# Side-chain substitutions in a minibinder against a phasin family protein

The target was a phasin family protein from Hyphomicrobiales.

Target sequence: MFSFEDANKYGKDAMENMLKSYSAMAQGMQTLTTEATDYSKKSYEDNAAVVEQLFGAKTLEKAFEIQSDHAKSSYEGFVAQATKMSEIYADLARKAYEPYEAAVATPAPAAKKASNAD

Starting binder sequence: SEERQEELIDRFYRRQGEIAIEIARSLTPAQARAFFEVFEGEFENWAAMVRRLASERLYRRSLRLKDEALEELRRVVEAKD

Predicted structure:
Amino acid sequence: MFSFEDANKYGKDAMENMLKSYSAMAQGMQTLTTEATDYSKKSYEDNAAVVEQLFGAKTLEKAFEIQSDHAKSSYEGFVAQATKMSEIYADLARKAYEPYEAAVATPAPAAKKASNAD
Amino acid sequence: SEERQEELIDRFYRRQGEIAIEIARSLTPAQARAFFEVFEGEFENWAAMVRRLASERLYRRSLRLKDEALEELRRVVEAKD
């Protein structure tokens, strides 16, 4: 149905869309890795500080008070991080799909006819 | 006293287990599996403090309470799949 040049352009456009999706996936994976690393470092530092406080505790009641405060902060931090990671992942999936969605919505024959129809 | 310490240990582990289950239910399956790892680490820290500040009997009790809480949380996490 297409001219030979139209068929080649359609194949090239499909390849470019695939490469754009690949690039978006790579960038998103880097962002996810960075966020996970930052969270792990923050968690390690917070745990080290709590350990120091616990060595100073002389009663079980005080130790549990310190741990309870840390546990609450840790749970809140995890939920916040999980939400952020989910939002990054959802955005990654959207960006990876966008080039294919545009290609499907504007078929080459329709675009070819529109440009030629005057 | 040891009786007071036992009451604190029992109440603490029960409350933390209930909170963890509530959190896990609000998460996706993958997030809940990751949360289980965090929760397990927190209980190990708590058991270590019981060993330092209380009797061997209470330490062994805290380990049993830990195992029970983790098993219940594991069931909740697995039910999400």

Nothing here was measured in a binding experiment; every structure and outcome came from computational prediction.

## The binder's second helix and adjoining loop

Step 1 made A34M in the binder's second helix, and the variant ranked worse than the starting design. Methionine replaced a methyl group with a long, flexible, nonpolar side chain that needs much more room. Neither design could be placed reliably on the target, so no contact explained the difference. The starting design remained the parent sequence, the best so far and the basis for the next step.

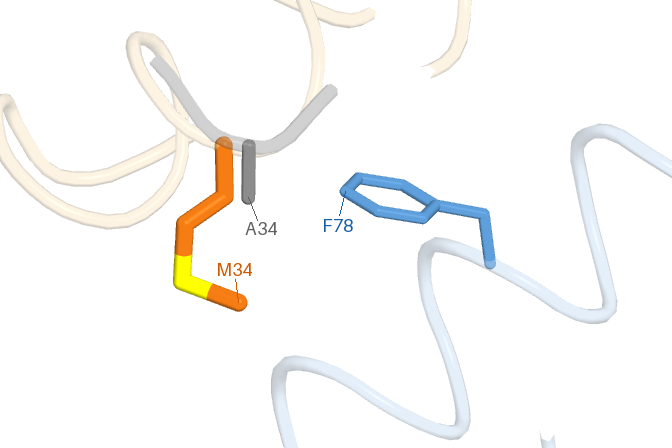
Binder A34M is shown with target F78, with the old side chain in gray, the new one in orange and the target in blue. The close-ups each come from a single predicted structure, whose polar contacts are dashed; the text follows the consensus of the predictions, so the two can differ.

In step 2, F35V at the neighboring position was predicted to be damaging. Valine offers less packing surface than an aromatic ring, and its branch next to the backbone suits helices poorly. Either property might have mattered, but the binder's location was uncertain before and after. F35 was kept.

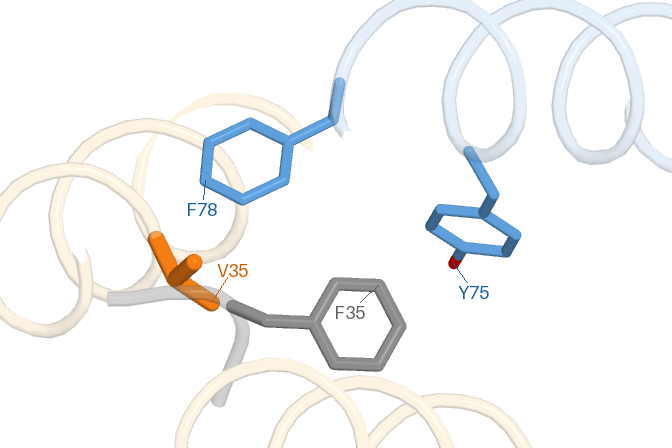
Binder F35V is shown with target Y75 and F78.

Step 3 tried A54E, in the loop after the second helix, and the modelled interaction got weaker. A small neutral residue had become a longer, negatively charged one. Without a dependable complex for either version, the cost could not be traced to a target residue, and the substitution was dropped.

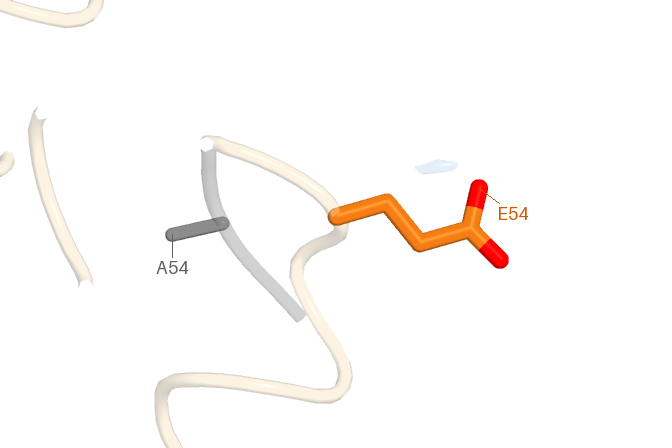
Binder A54E is shown with the old binder overlaid on the new pose and no target residue near enough to draw.

Q31S and F35D, both in the second helix, were paired in step 4 and ranked worse than the parent sequence. One shortened a polar side chain, while the other put a charge in place of a hydrophobic ring. The binding geometry remained unresolved, and the two effects could not be separated. Neither was carried forward.

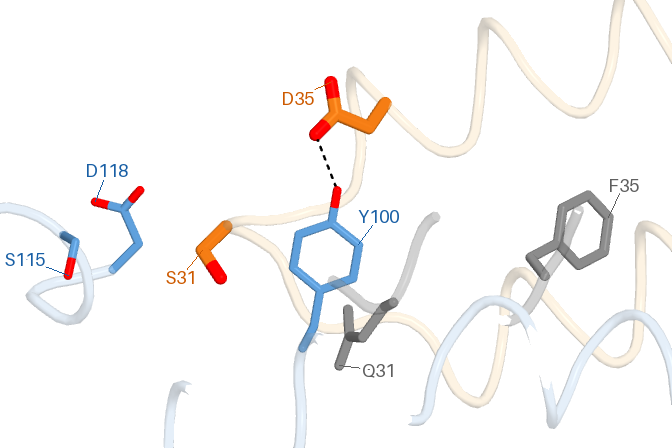
Binder Q31S and F35D are shown with target Y100, S115 and D118, with the old binder overlaid on the new pose.

## Along the binder's first and second helices

Step 5 introduced R4L near the start of the first helix, a substitution predicted to weaken binding. Leucine generally sits well in a helix, but it exchanged a water-friendly positive charge for nonpolar surface. Neither model gave trustworthy contacts to account for the result, and R4 stayed.

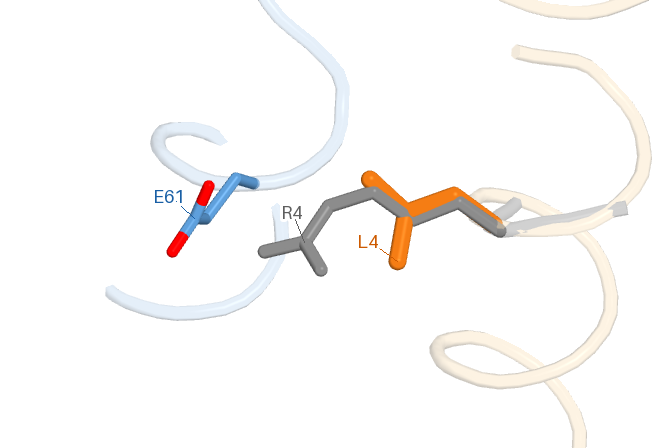
Binder R4L is shown with target E61.

With M49R in the second helix, step 6 ranked worse and was set aside. Arginine is long and flexible like methionine, but its charge is costly to bury. That was only a possible reason, since the surroundings of this position in the complex were uncertain for both designs.

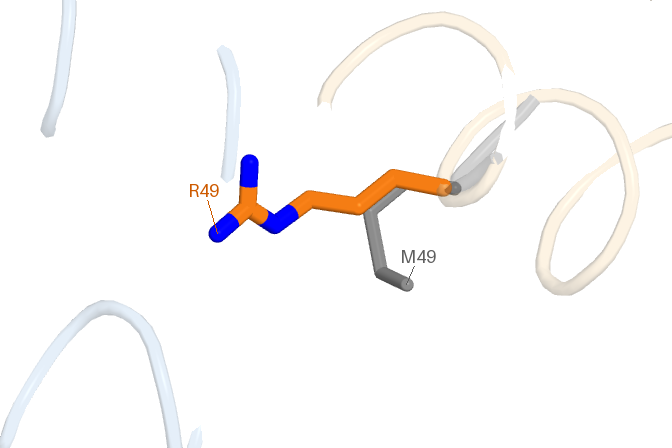
Binder M49R is shown with the old binder overlaid on the new pose and no target residue within drawing range.

Step 7, V38I in the same helix, was predicted to be damaging. Isoleucine added just one carbon to a branched hydrophobic side chain, so even a conservative substitution could lower the ranking. No clear binding arrangement emerged to show why, and valine was retained.

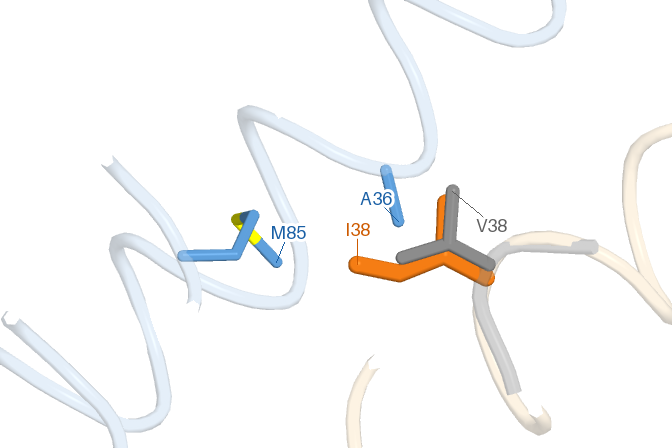
Binder V38I is shown with target A36 and M85, with the old binder overlaid on the new pose.

Step 8 combined Q5E in the first helix with W46Y in the second, and the pair was predicted to be tolerated, ranking about level with the parent sequence. Glutamate preserved glutamine's shape while adding a charge, and tyrosine preserved an aromatic ring. A tie between two uncertainly placed binders said little about what either position needed. The parent sequence was unchanged.

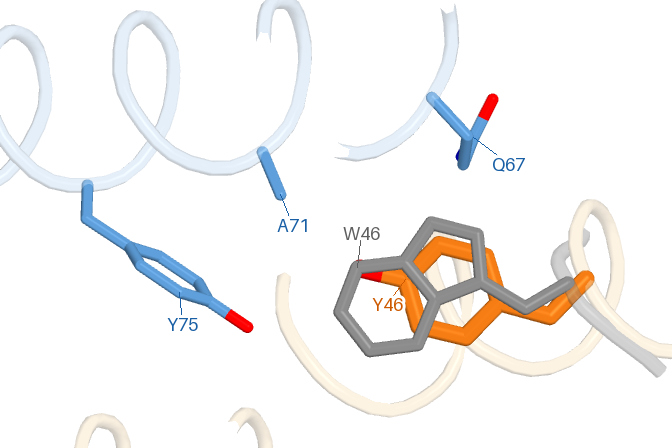
Binder W46Y is shown with target Q67, A71 and Y75.

In step 9, F35V was joined by N45H in the second helix, and the modelled interaction weakened. F35V alone had already ranked worse, so the loss could not be assigned to the exchange of asparagine's amide for a histidine ring. The complex was again too uncertain to interpret, and both were discarded.

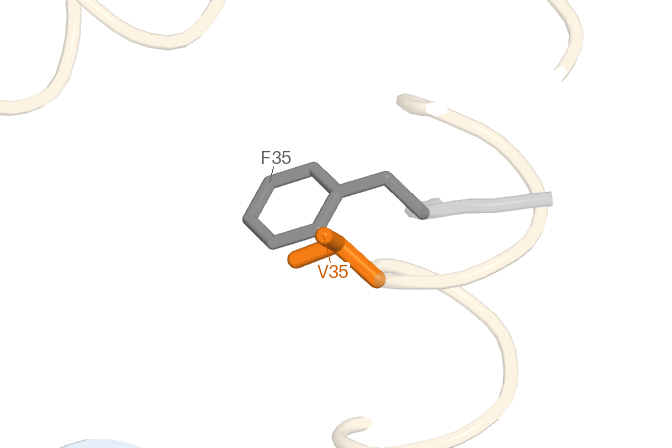
Binder F35V is shown with the old binder overlaid on the new pose and no target residue close enough to include.

Step 10 made N45F alone, which ranked worse. This second-helix position lost a compact side chain able to donate and accept hydrogen bonds, and gained a bulky nonpolar one. Neither residue had a reliably identified target partner, and asparagine stayed.

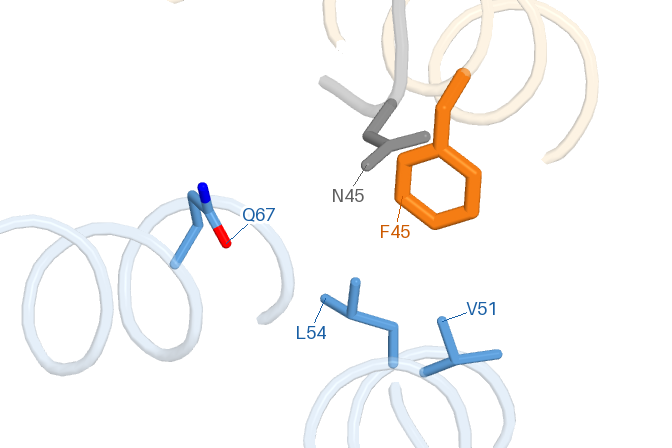
Binder N45F is shown with target V51, L54 and Q67.

L53I, at the end of the second helix, was predicted in step 11 to weaken binding. The two residues are isomers, but isoleucine branches closer to the backbone, changing both its packing shape and its preference for a helix. The ill-defined complexes could not show whether either mattered. Leucine was kept.

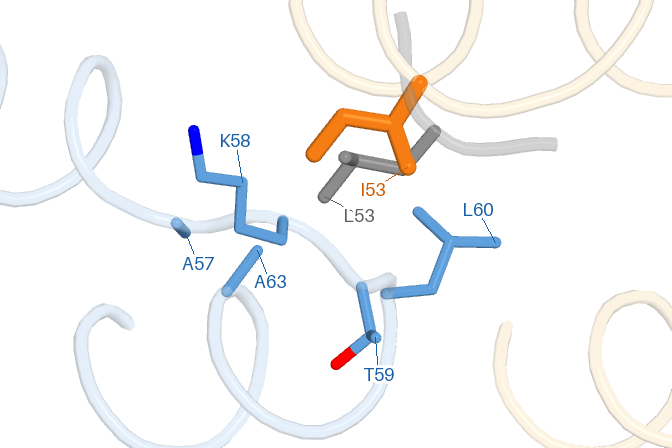
Binder L53I is shown with target A57, K58, T59, L60 and A63.

Step 12 placed I19Q in the first helix, and the variant ranked far better. Whereas the isoleucine version had no well-defined position on the target, this one did, with binder Q19 resting against target Y75. Glutamine can lay its methylene groups against a ring while leaving its amide available to water, which may have suited the partly polar tyrosine. It also favors helices more than isoleucine does, so the one contact need not have explained the whole gain. This variant became the parent sequence.

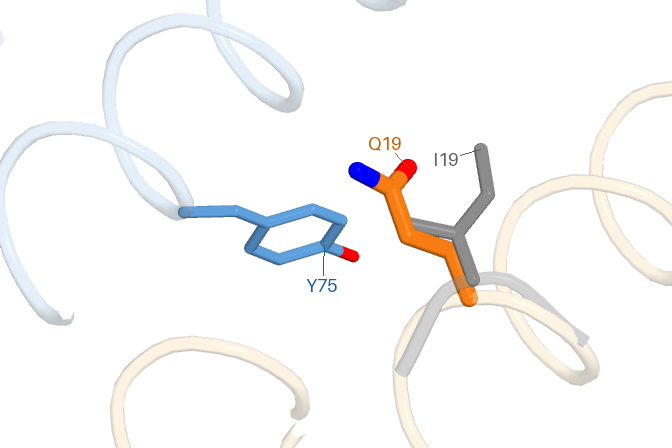
Binder I19Q is shown with target Y75.

## The target surface from N47 to S86

Step 13 tried N45F on the new parent sequence, where it was predicted to be severely damaging. In the second helix, binder N45 had formed a hydrogen bond with target N47 and lain against target L54. With phenylalanine, the binder could no longer be placed reliably. A ring might seem a good partner for leucine, but it could not replace the hydrogen bond and may have crowded the site. N45 was retained.

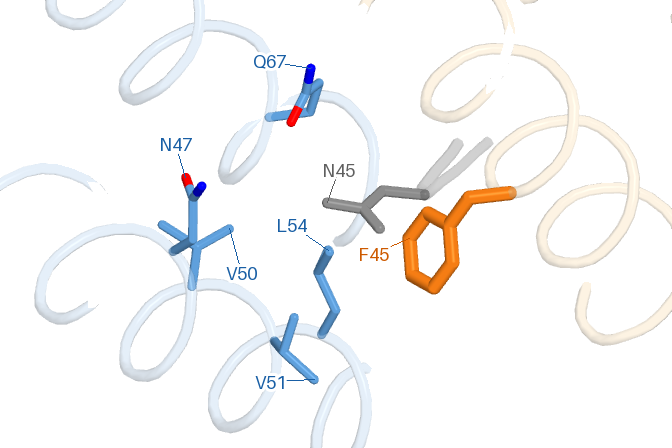
Binder N45F is shown with target N47, V50, V51, L54 and Q67.

Step 14 paired F12Q in the first helix with R52D in the second, and the modelled interaction got weaker. Binder F12 had packed against target F64 and Q67. Binder R52 had leaned on target F55 and hydrogen-bonded to the backbone of target L54 and A57. The variant sat differently: binder Q12 made a hydrogen bond to target N8 and contacted target K12, while binder D52 found no consistent partner.

Aspartate is short and cannot donate hydrogen bonds to backbone carbonyls as arginine does, and glutamine lacks the ring that met target F64. Either loss could have shifted the binder, and neither substitution was kept.

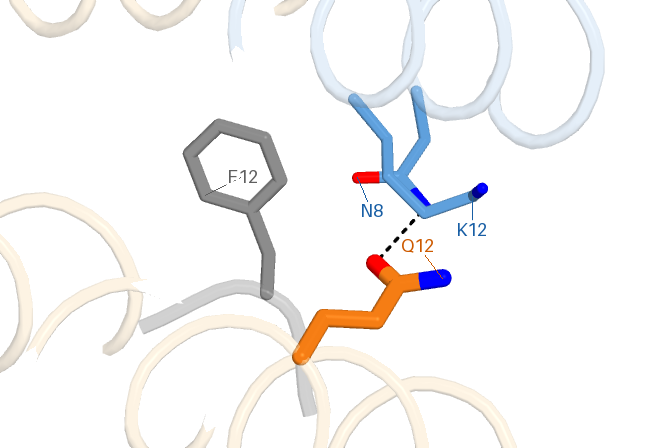
Binder F12Q is shown with target N8 and K12, with the old binder overlaid on the new pose.

In step 15, the first-helix pair R4H and F12K ranked far worse. Binder R4 had only grazed target E61, whereas F12 had sat against target F64 and Q67, and the variant had no dependable placement. Putting a charged lysine into an aromatic contact seemed the likelier cause, although R4H was not tested alone and R4L had also ranked worse. The parent sequence stood.

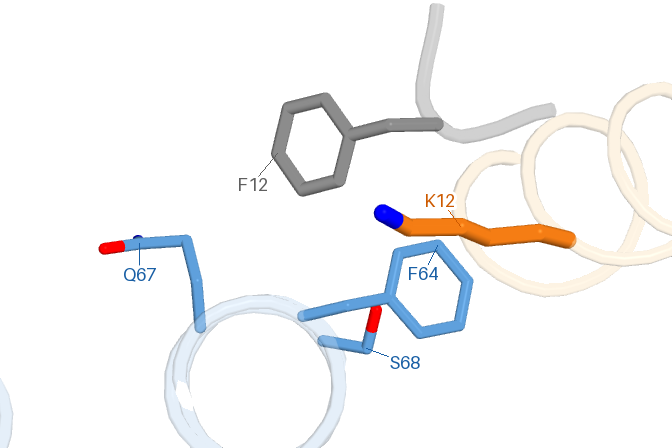
Binder F12K is shown with target F64, Q67 and S68, with the variant overlaid on the earlier design's pose.

Step 16 brought together R15E in the first helix and M49A in the second, a combination predicted to strengthen binding. Binder position 15 only brushed target F64, both before and after the charge reversal. Binder M49 had packed against target L54 and A63, while A49 made only light contact with those residues and target L60. Elsewhere, a hydrogen bond from binder Q16 to target Y75 disappeared.

These contacts did not explain the gain. Alanine may have eased crowding, or glutamate may have improved the charge pattern along the binder's helix, but neither substitution could be credited alone. Both passed into the parent sequence.

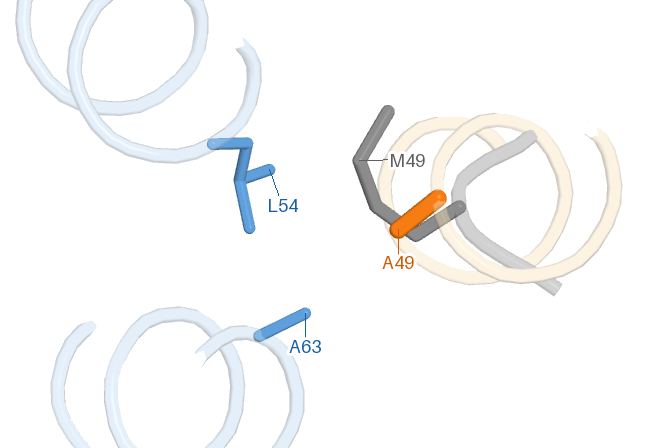
Binder M49A is shown with target L54 and A63.

Step 17 made Q31A and N45S in the second helix, and the modelled interaction became much weaker. Binder Q31 had packed against target A82 and hydrogen-bonded to target S86, while binder N45 had hydrogen-bonded to target N47. The variant lost its well-defined position. Alanine has no side-chain group for hydrogen bonding, and serine may have been too short to reach asparagine's partner. Their separate costs were unknown, and neither was adopted.

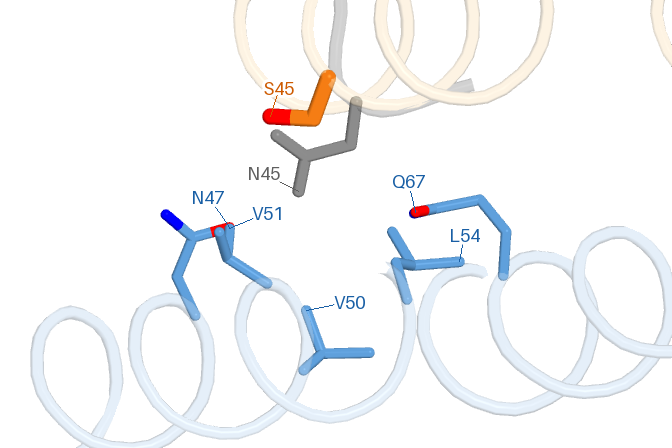
Binder N45S is shown with target N47, V50, V51, L54 and Q67, with the variant overlaid on the earlier design's pose.

## The interface as a whole

The best design in the series came from step 16 and carried R15E, I19Q and M49A. It ranked far better than the starting design, and its interface was predicted with confidence.

Final binder sequence: SEERQEELIDRFYREQGEQAIEIARSLTPAQARAFFEVFEGEFENWAAAVRRLASERLYRRSLRLKDEALEELRRVVEAKD

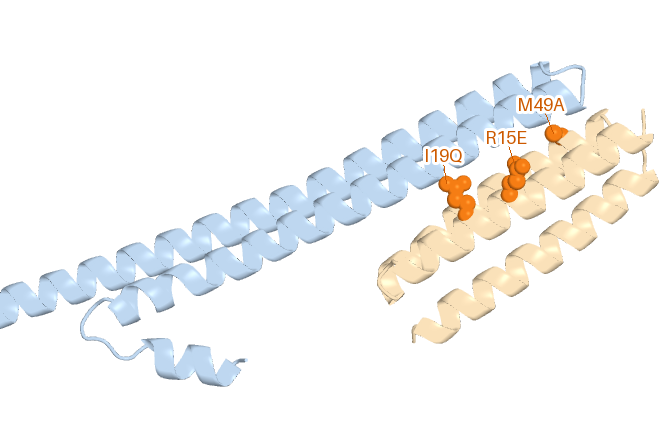
The whole final complex is shown with the target in pale blue, the binder in pale orange and the side chains that differ from the start as orange spheres.

The predictions favored two binder helices covering a largely helical stretch of the target with nonpolar surface. Around target L60 and F64, that meant aliphatic side chains at binder L8, I9 and L53 and aromatic rings at F12 and W46. Around target Y75, F78 and V79, it meant binder I23, L27, A34, F35 and V38, with the glutamines Q16 and Q19 also lying against the tyrosine. Glutamine rather than isoleucine at position 19 was the only substitution predicted to be advantageous in isolation. Most other packing roles were read from the final model and were not tested individually in a well-defined complex.

The favored polar contacts called for side chains with suitable reach and hydrogen-bonding groups. Binder Q31 and N45 offered amides to target S86 and N47, respectively. Binder E42, which was never varied, offered a carboxylate to target Q67, H70 and S74, and binder R52 reached the target backbone at L54 and A57. A small residue at position 49 and an acidic one at 15 were favored as a pair.

The predictions argued against phenylalanine at binder position 45 and, on less certain structural evidence, against removing the ring at 35 or putting arginine at 49. They also disfavored the paired substitutions that made position 12 polar or charged, one of which removed R52, and the pair that shortened both amides at 31 and 45.